Target, ribosomal subunit interface protein from Chlorobium phaeobacteroides: MIANRNNELNQYAEAIIRDLLDRFSERITRVEIHLSDENSDNKSGIDDKRCLIEVRLVSHQPIVSTHQAATIEQAIDGAAKIMVHTLDSTISRLDKYD
Starting binder, a nanobody, with both chains numbered sequentially: QVQLQESGGGLVQAGGSLRLSCAASGNISSKYRMGWYRQAPGKEREFVAGIYEKYTLAADSVKGRFTISRDNAKNTVYLQMNSLKPEDTAVYYCAAYDYRIGVSYWGQGTQVTVSS

The predicted pose of the binder on its target:
């Protein structure tokens, strides 16, 4: 597999996720994004794009979100929405007990 | 709210070019992901190209042929379509997505017809 064939896609996704998670930046130590095409492995042909986001936090175990959809943009949007909701909830609880 | 209006569609022969425009009534700067989608008769709507800040993405089926760009001063997003093929025939829609509130805005669409 060619190592950089989706560099444009990775940069596009990273820009979106970085801006979306910016307000949590004081608590985040690392963000990883994994994008893939699931259709070649599962002949179903529906929702064959997948986005996984992993966020590592200060003083908390990592949080992961994943979403599959028909288009790569929908996969990114779904994983991002789940991640933001989980971060809001998690960080709100951490601030409440600190 | 954002209202979007597409223009520039029409009839063109295979191998030809068209430039689509999407004028927005609101600020479409770096806060919105802008994109072009298309829907051919009897098919589902599909992603064509997107732009977020300076970063762009094109679907594999149009990569190298279509280029998305934007002019923030004019609140306008463009799709330059080159080397058009009959399979590019579709209604093309401009869309804006606001990640902060999770809302999408869609234009009314513009017809592109590529004859062989």
């Amino acid at each position: 597999m060619i190592a950089n064939r989706n560099n444009e896609l990775n940069q596009y996704a990273e820009a979106i996720i970085r801006d979306l998670l910016d307000r949590f930046s004081e608590r985040i130590t690392r963000v990883e994004i994994h994008l893939s095409d699931e259709n070649s492995d599962n002949k179903s042909g529906i929702d064959d794009k997948r986005c996984l986001i992993e966020v590592r936090l200060v003083s908390h175990q990592p949080i992961v979100s994943t979403h599959q959809a028909a288009t790569i943009e929908q996969a990114i949007d779904g994983a991002a929405k789940i991640m933001v909701h989980t971060l809001d909830s998690t960080i709100s609880r951490l601030d409440k007990y600190d | 709210q954002v209202q979007l209006q597409e223009s520039g569609g029409g009839l063109v022969q295979a191998g030809g070019s068209l430039r689509l425009s999407c004028a927005a009534s609101g600020n479409i700067s770096s806060k919105y992901r802008m994109g072009w989608y298309r829907q051919a008769p009897g098919k589902e709507r599909e992603f064509v190209a997107g732009i977020y800040e300076k970063y762009t993405l094109a679907a594999d089926s149009v990569k190298g042929r279509f280029t998305i760009s934007r002019d923030n001063a004019k609140n306008t997003v463009y799709l330059q379509m080159n080397s058009l093929k009959p399979e590019d025939t579709a209604v093309y829609y401009c869309a804006a997505y606001d990640y902060r509130i999770g809302v999408s805005y869609w234009g009314q669409g513009t017809q592109v017809t590529v004859s062989s």

Everything here, structures and outcomes alike, is computed rather than measured, so no result below comes from a binding experiment.

## A58Y in CDR2

Weaker or stronger: the binder with A58Y?

Prediction: Neither. The variant is expected to bind about as well as the starting design, which remains the template. A58 lies at the rim of the interface, just within reach of the target's E8, and Y58 has the same marginal contact. The larger aromatic ring probably finds too little target surface here to matter.

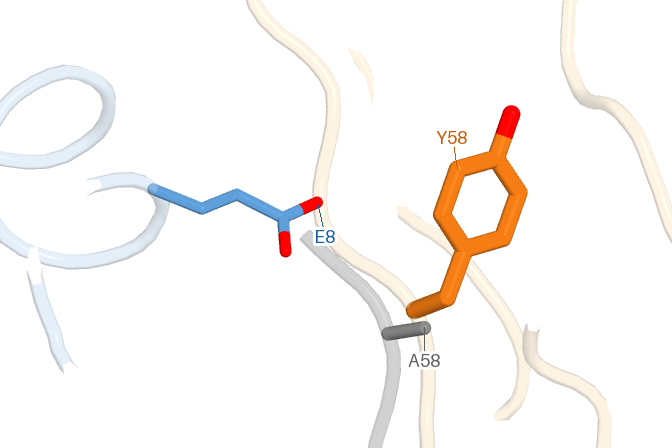
A58Y beside the target's E8, with the old side chain gray, the new one orange and the target's residues blue. Dashes in these pictures mark polar contacts in a single prediction; only those that persist from model to model count as bonds in the text.

## A58S in CDR2

Would A58S, a much smaller mutation at the same position, likely compromise the hold of the binder on the target?

Prediction: Unlikely; the hold probably stays the same, and so does the template. The modelled S58 does gain a hydrogen bond to the target's E8, but through its backbone, not its new hydroxyl. One bond at the rim seems to add little.

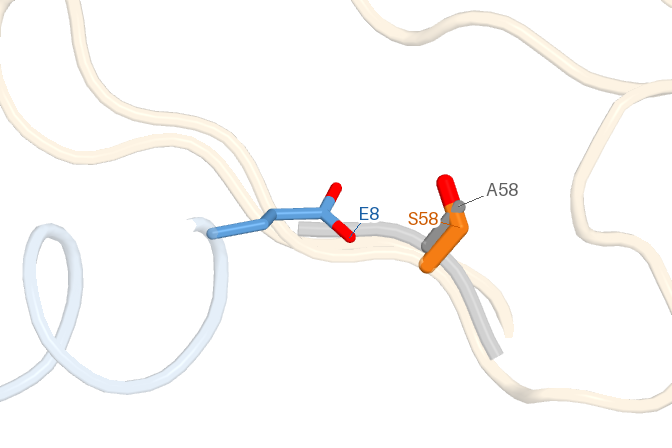
A58S beside the target's E8.

## Y99W in CDR3

Relative to the template, would Y99W be expected to raise or lower binding to the target?

Prediction: Neither; it would likely leave binding unchanged, and the template stays. Y99 packs against the target's I16, L20 and D77 and hydrogen-bonds to D77. W99 gives up that bond and rests on L20 and A80 instead. Nearby, the binder's R33 trades packing on E73 for packing on I16. The nonpolar contact kept by the large ring may offset the lost bond.

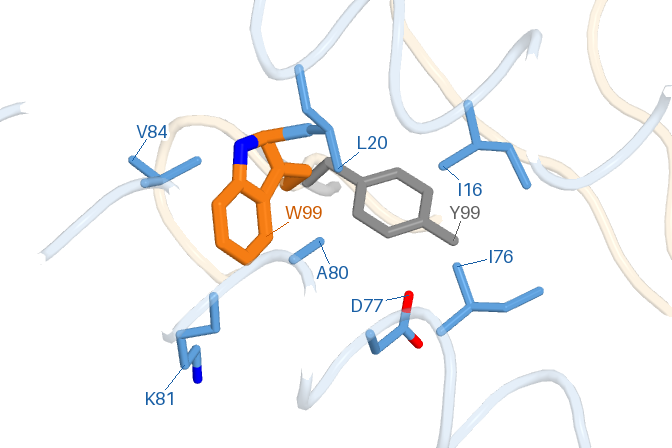
Y99W among the target's I16, L20, D77 and A80.

## Y99F in CDR3

Phenylalanine is tyrosine without the hydroxyl. In what direction, if any, would Y99F move binding to the target?

Prediction: No direction; it stays put, and the template is kept. F99 still packs on the target's I16 and L20, and now on D19, but it can no longer hydrogen-bond to D77. That bond therefore appears to contribute little in this setting.

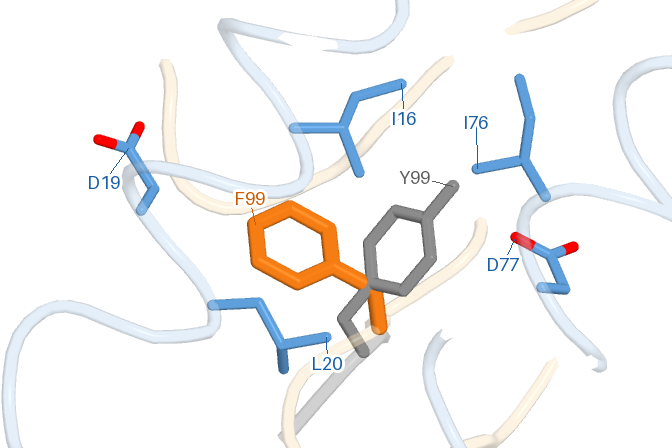
Y99F among the target's I16, D19, L20 and D77.

## R33D in CDR1

Evaluate R33D, which reverses a charge: better binder, worse binder, or equivalent?

Prediction: Worse binder, by a large margin, so the template keeps R33. That arginine packs on the target's Y12 and E73 and forms salt bridges with E73 and D77. For D33 the model finds no placement it can trust, so there are no new contacts to read. A likely reason is repulsion: a negative side chain would face two negative target residues.

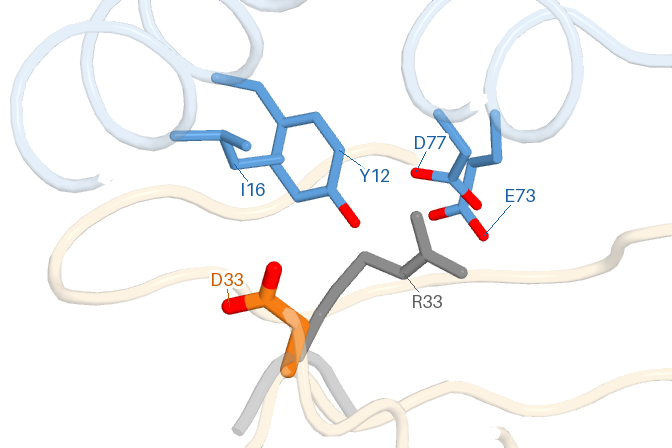
R33D laid onto the template's pose, near the target's Y12, I16, E73 and D77.

## L57F in CDR2

Weaker or stronger: the binder with L57F?

Prediction: Neither. The variant comes out level with the template, which is unchanged. L57 packs on the target's E8, L9 and Y12; F57 keeps L9 and Y12 but exchanges E8 for I72. Both side chains are nonpolar, and one set of contacts probably stands in for the other.

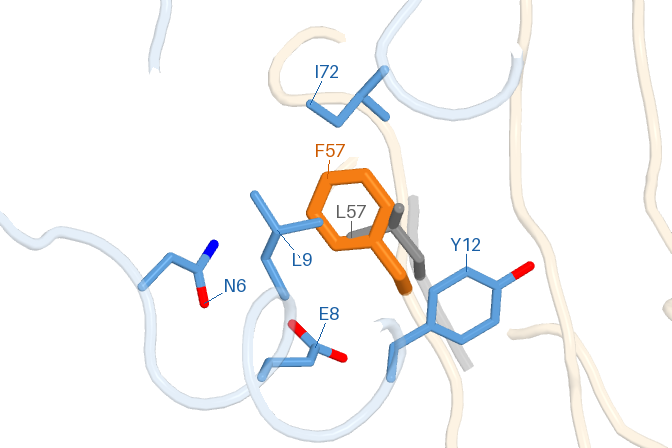
L57F near the target's E8, L9, Y12 and I72.

## R33W in CDR1

Back to position 33, this time with a bulky aromatic. Would R33W likely compromise the hold of the binder on the target?

Prediction: Yes, likely compromising it, and severely; the template still carries R33. Tryptophan cannot form the arginine's salt bridges with the target's E73 and D77, and it also brings a broad, rigid ring. With no reliable pose for W33, the contacts cannot show which of these matters.

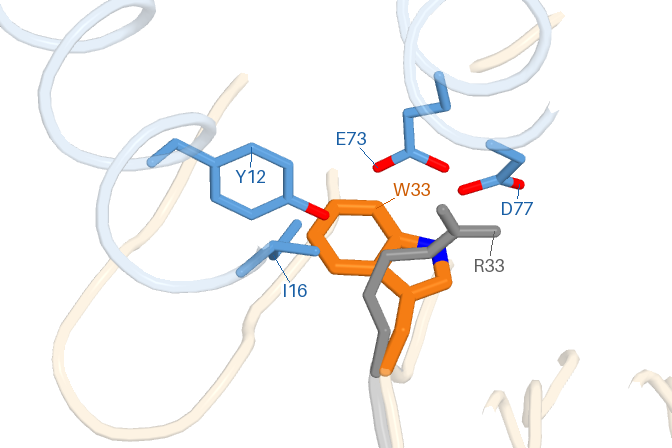
R33W laid onto the template's pose, near the target's Y12, I16, E73 and D77.

## T56D in CDR2

Relative to the template, would T56D be expected to raise or lower binding to the target?

Prediction: Lower it, most likely, so the mutation is not kept. T56 only grazes the target's E8 and Y12, and D56 does the same, so the contacts themselves explain little. One plausible cause is charge, since the mutation sets a negative side chain near the negative E8.

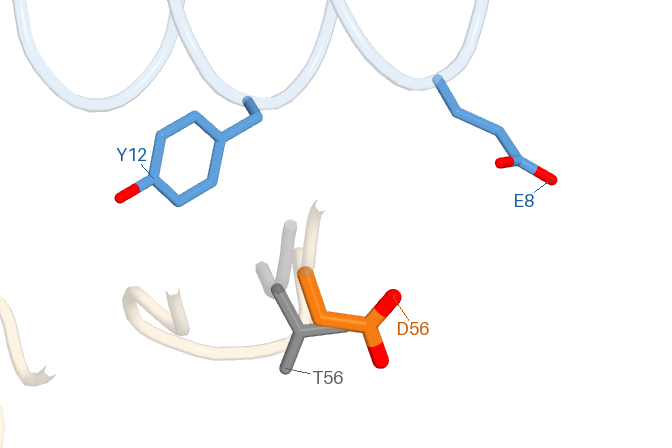
T56D near the target's E8 and Y12.

## Y99Q in CDR3

At position 99, both W and F left predicted binding level. In what direction, if any, would Y99Q move it?

Prediction: Upward. Y99Q is carried forward into a new template. The contacts do not readily explain the gain: Q99 packs only on the target's L20, without the tyrosine's contacts to I16 and D77. The binder's R33 also shifts, leaving Y12 and packing on I16 rather than E73. Glutamine is smaller and more flexible than the aromatics, which may suit this spot, but that is a tentative reading.

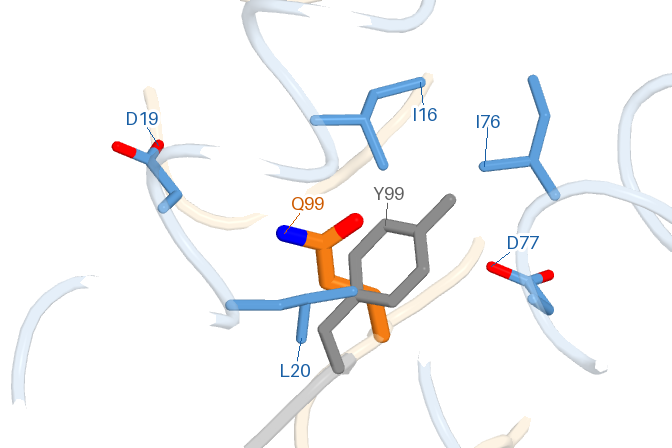
Y99Q near the target's I16, L20 and D77.

## E53R in CDR2

Evaluate E53R, another charge reversal, now on the template with Y99Q: better binder, worse binder, or equivalent?

Prediction: Better binder. The template now carries Y99Q+E53R. E53 sits close to the target's D19, negative beside negative. R53 forms a salt bridge with that same residue, so replacing repulsion with attraction is the likely reason for the gain.

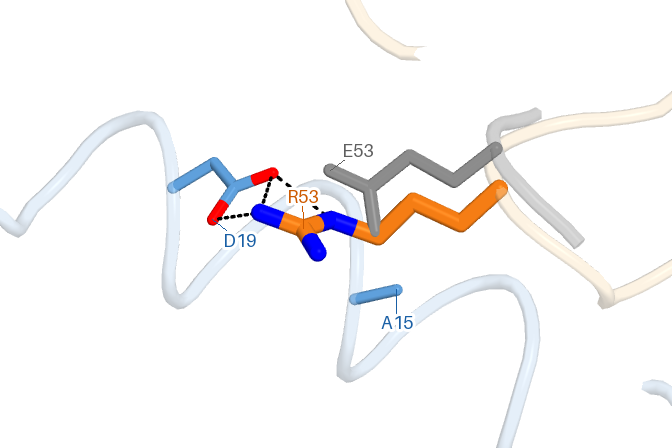
E53R near the target's A15 and D19.

## G50E in CDR2

Glycine has no side chain. Weaker or stronger: the binder with G50E?

Prediction: Weaker, by a wide margin; the template keeps G50. This happens even though E50 gains contacts, packing on the target's Y12 and hydrogen-bonding to it, where G50 hardly touched it. Meanwhile the binder's Y52 loses its own packing on Y12. The new side chain probably takes up room that the neighboring tyrosine needs.

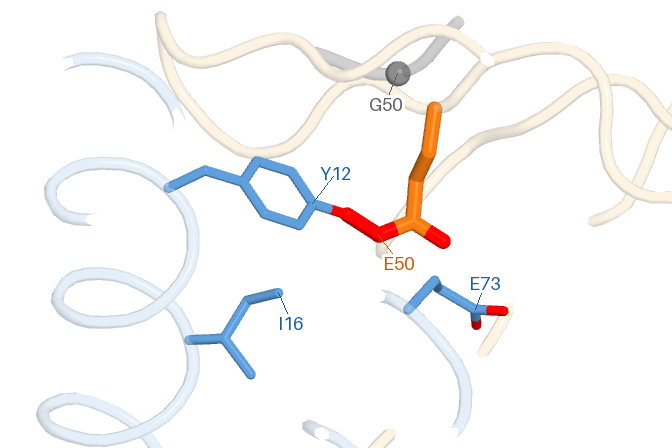
G50E near the target's Y12, I16 and E73.

## R33L in CDR1

D and W both failed at position 33 in the starting design. On the present template, would R33L likely compromise the hold of the binder on the target?

Prediction: Unlikely; the hold would probably tighten. The mutation is kept, giving a template with Y99Q+E53R+R33L. R33 packs on the target's I16 and holds salt bridges with E73 and D77. L33 gives up both bridges and packs on I16 and E73. The whole pose shifts, and the binder's Y37 gains packing on T71 and hydrogen bonds to E73 and the backbone of I72, while a few other contacts disappear. Leucine is nonpolar like I16 and less bulky than tryptophan, which may be why it fits. The template also differs from the one used for D and W, so the comparison is not clean.

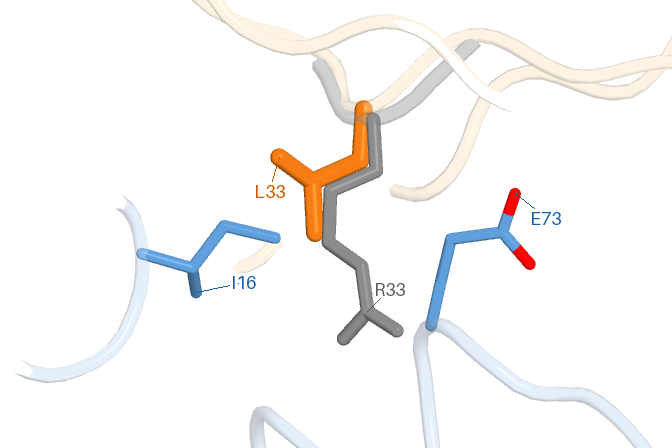
R33L near the target's I16 and E73, with the old binder laid onto the new pose.

## G102K in CDR3

Relative to the template, would G102K be expected to raise or lower binding to the target?

Prediction: Lower it, most likely, and by a lot; G102 stays. The glycine lies at the edge of contact with the target's Q74. With K102 the model gives no dependable pose, so the contacts offer no explanation. A long side chain where there was none may simply not be accommodated.

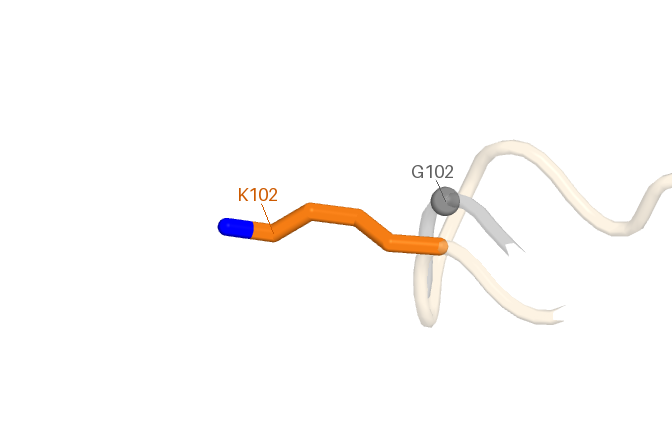
G102K laid onto the template's pose, with no target residue close enough to be drawn.

## G102D in CDR3

Now a shorter side chain of opposite charge. In what direction, if any, would G102D move binding to the target?

Prediction: Downward, and steeply, so the template is unchanged. D102 ends up near the target's D77, like charge beside like, and the binder's Y37 no longer packs on E73. Repulsion may contribute, but lysine fared just as badly here, so charge alone is an incomplete answer. Any side chain at this position may be a burden.

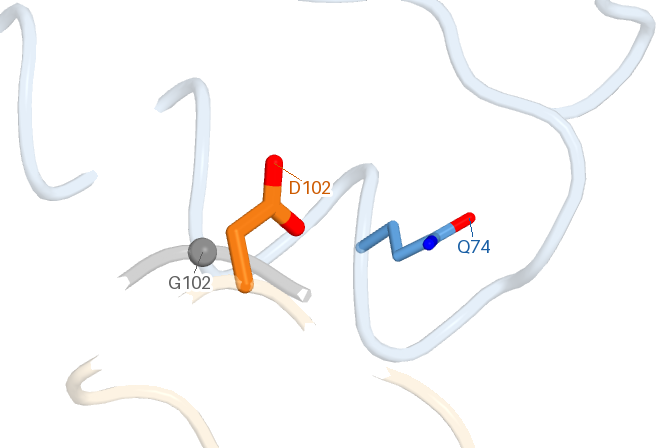
G102D near the target's Q74.

## Y55K in CDR2

Evaluate Y55K: better binder, worse binder, or equivalent?

Prediction: Worse binder, and the template keeps Y55. The tyrosine packs on the target's Q11, Y12 and A15. K55 loses that packing and gains a salt bridge with D19, which R53 already engages in the template. The pose also moves, costing the binder's Y37 its packing on E73 and its bond to the backbone of I72. The new charge pair probably does not repay the lost aromatic surface.

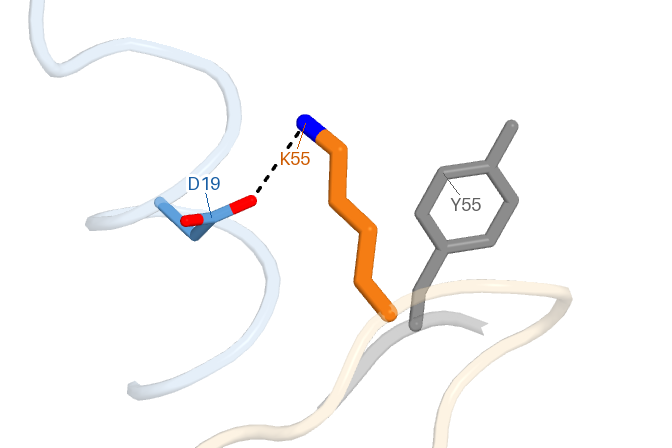
Y55K near the target's D19, with the old binder laid onto the new pose.

## R100Y in CDR3

Weaker or stronger: the binder with R100Y?

Prediction: Neither, so R100 remains in the template. Both R100 and Y100 make only slight contact with the target's K81. With so little interaction to begin with, a change of charge and shape likely has little to act on.

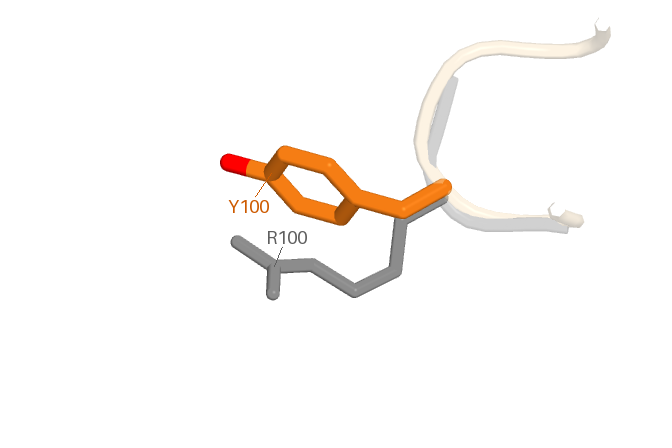
R100Y, with no target residue close enough to be drawn.

## Q99H in CDR3

Would Q99H likely compromise the hold of the binder on the target?

Prediction: Yes, likely compromising it, and badly; Q99 stays. In the current template, Q99 packs on and hydrogen-bonds to the target's D77, and its backbone bonds to K81. H99 keeps none of these and packs on L20. The binder's L57 and K63 gain contacts around E8 and L9, but Y37 and F47 lose theirs on E73 and I72. Losing the polar anchor at D77 is a likely part of the cost.

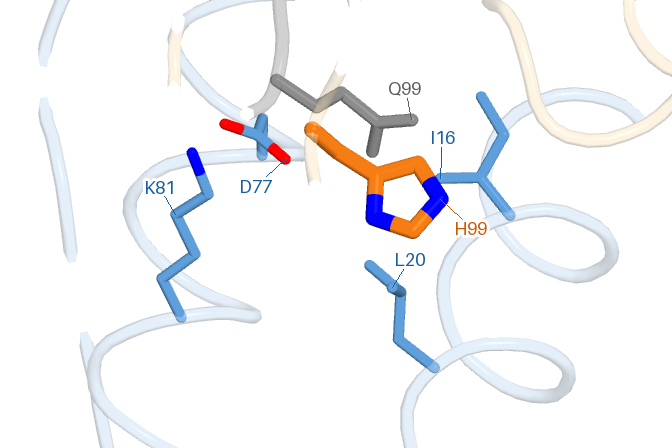
Q99H near the target's I16, L20, D77 and K81.

## What this target wants

The best design carries Y99Q+E53R+R33L and is predicted to bind far better than the start, with moderate confidence in its modelled interface: QVQLQESGGGLVQAGGSLRLSCAASGNISSKYLMGWYRQAPGKEREFVAGIYRKYTLAADSVKGRFTISRDNAKNTVYLQMNSLKPEDTAVYYCAAYDQRIGVSYWGQGTQVTVSS

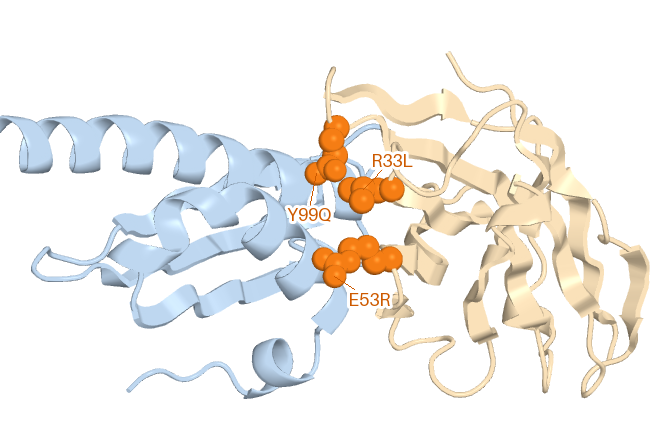
The whole final complex, target pale blue and binder pale orange, with the side chains at 33, 53 and 99 as orange spheres.

So what do the predictions favor? In CDR2, a positive side chain at 53 to pair with the target's D19, and an aromatic one at 55 to cover Q11, Y12 and A15. Y52, which packs along the same helix, was never varied. At 33, leucine is favored in the later template, while aspartate and tryptophan fail in the earlier one; the exact requirement there remains uncertain. At 99, glutamine is favored over tyrosine, and histidine is a poor substitute for it once the other two mutations are present.

The predictions also favor leaving G50 and G102 without side chains, and keeping negative charge away from the acidic patches around E8, D19, E73 and D77: T56D, R33D and G102D all lose ground. Positions 58 and 100, at the rim, tolerate the changes tried and offer little to gain. And a new contact is no guarantee: G50E and Y55K both add bonds to the target, yet both are predicted to bind worse.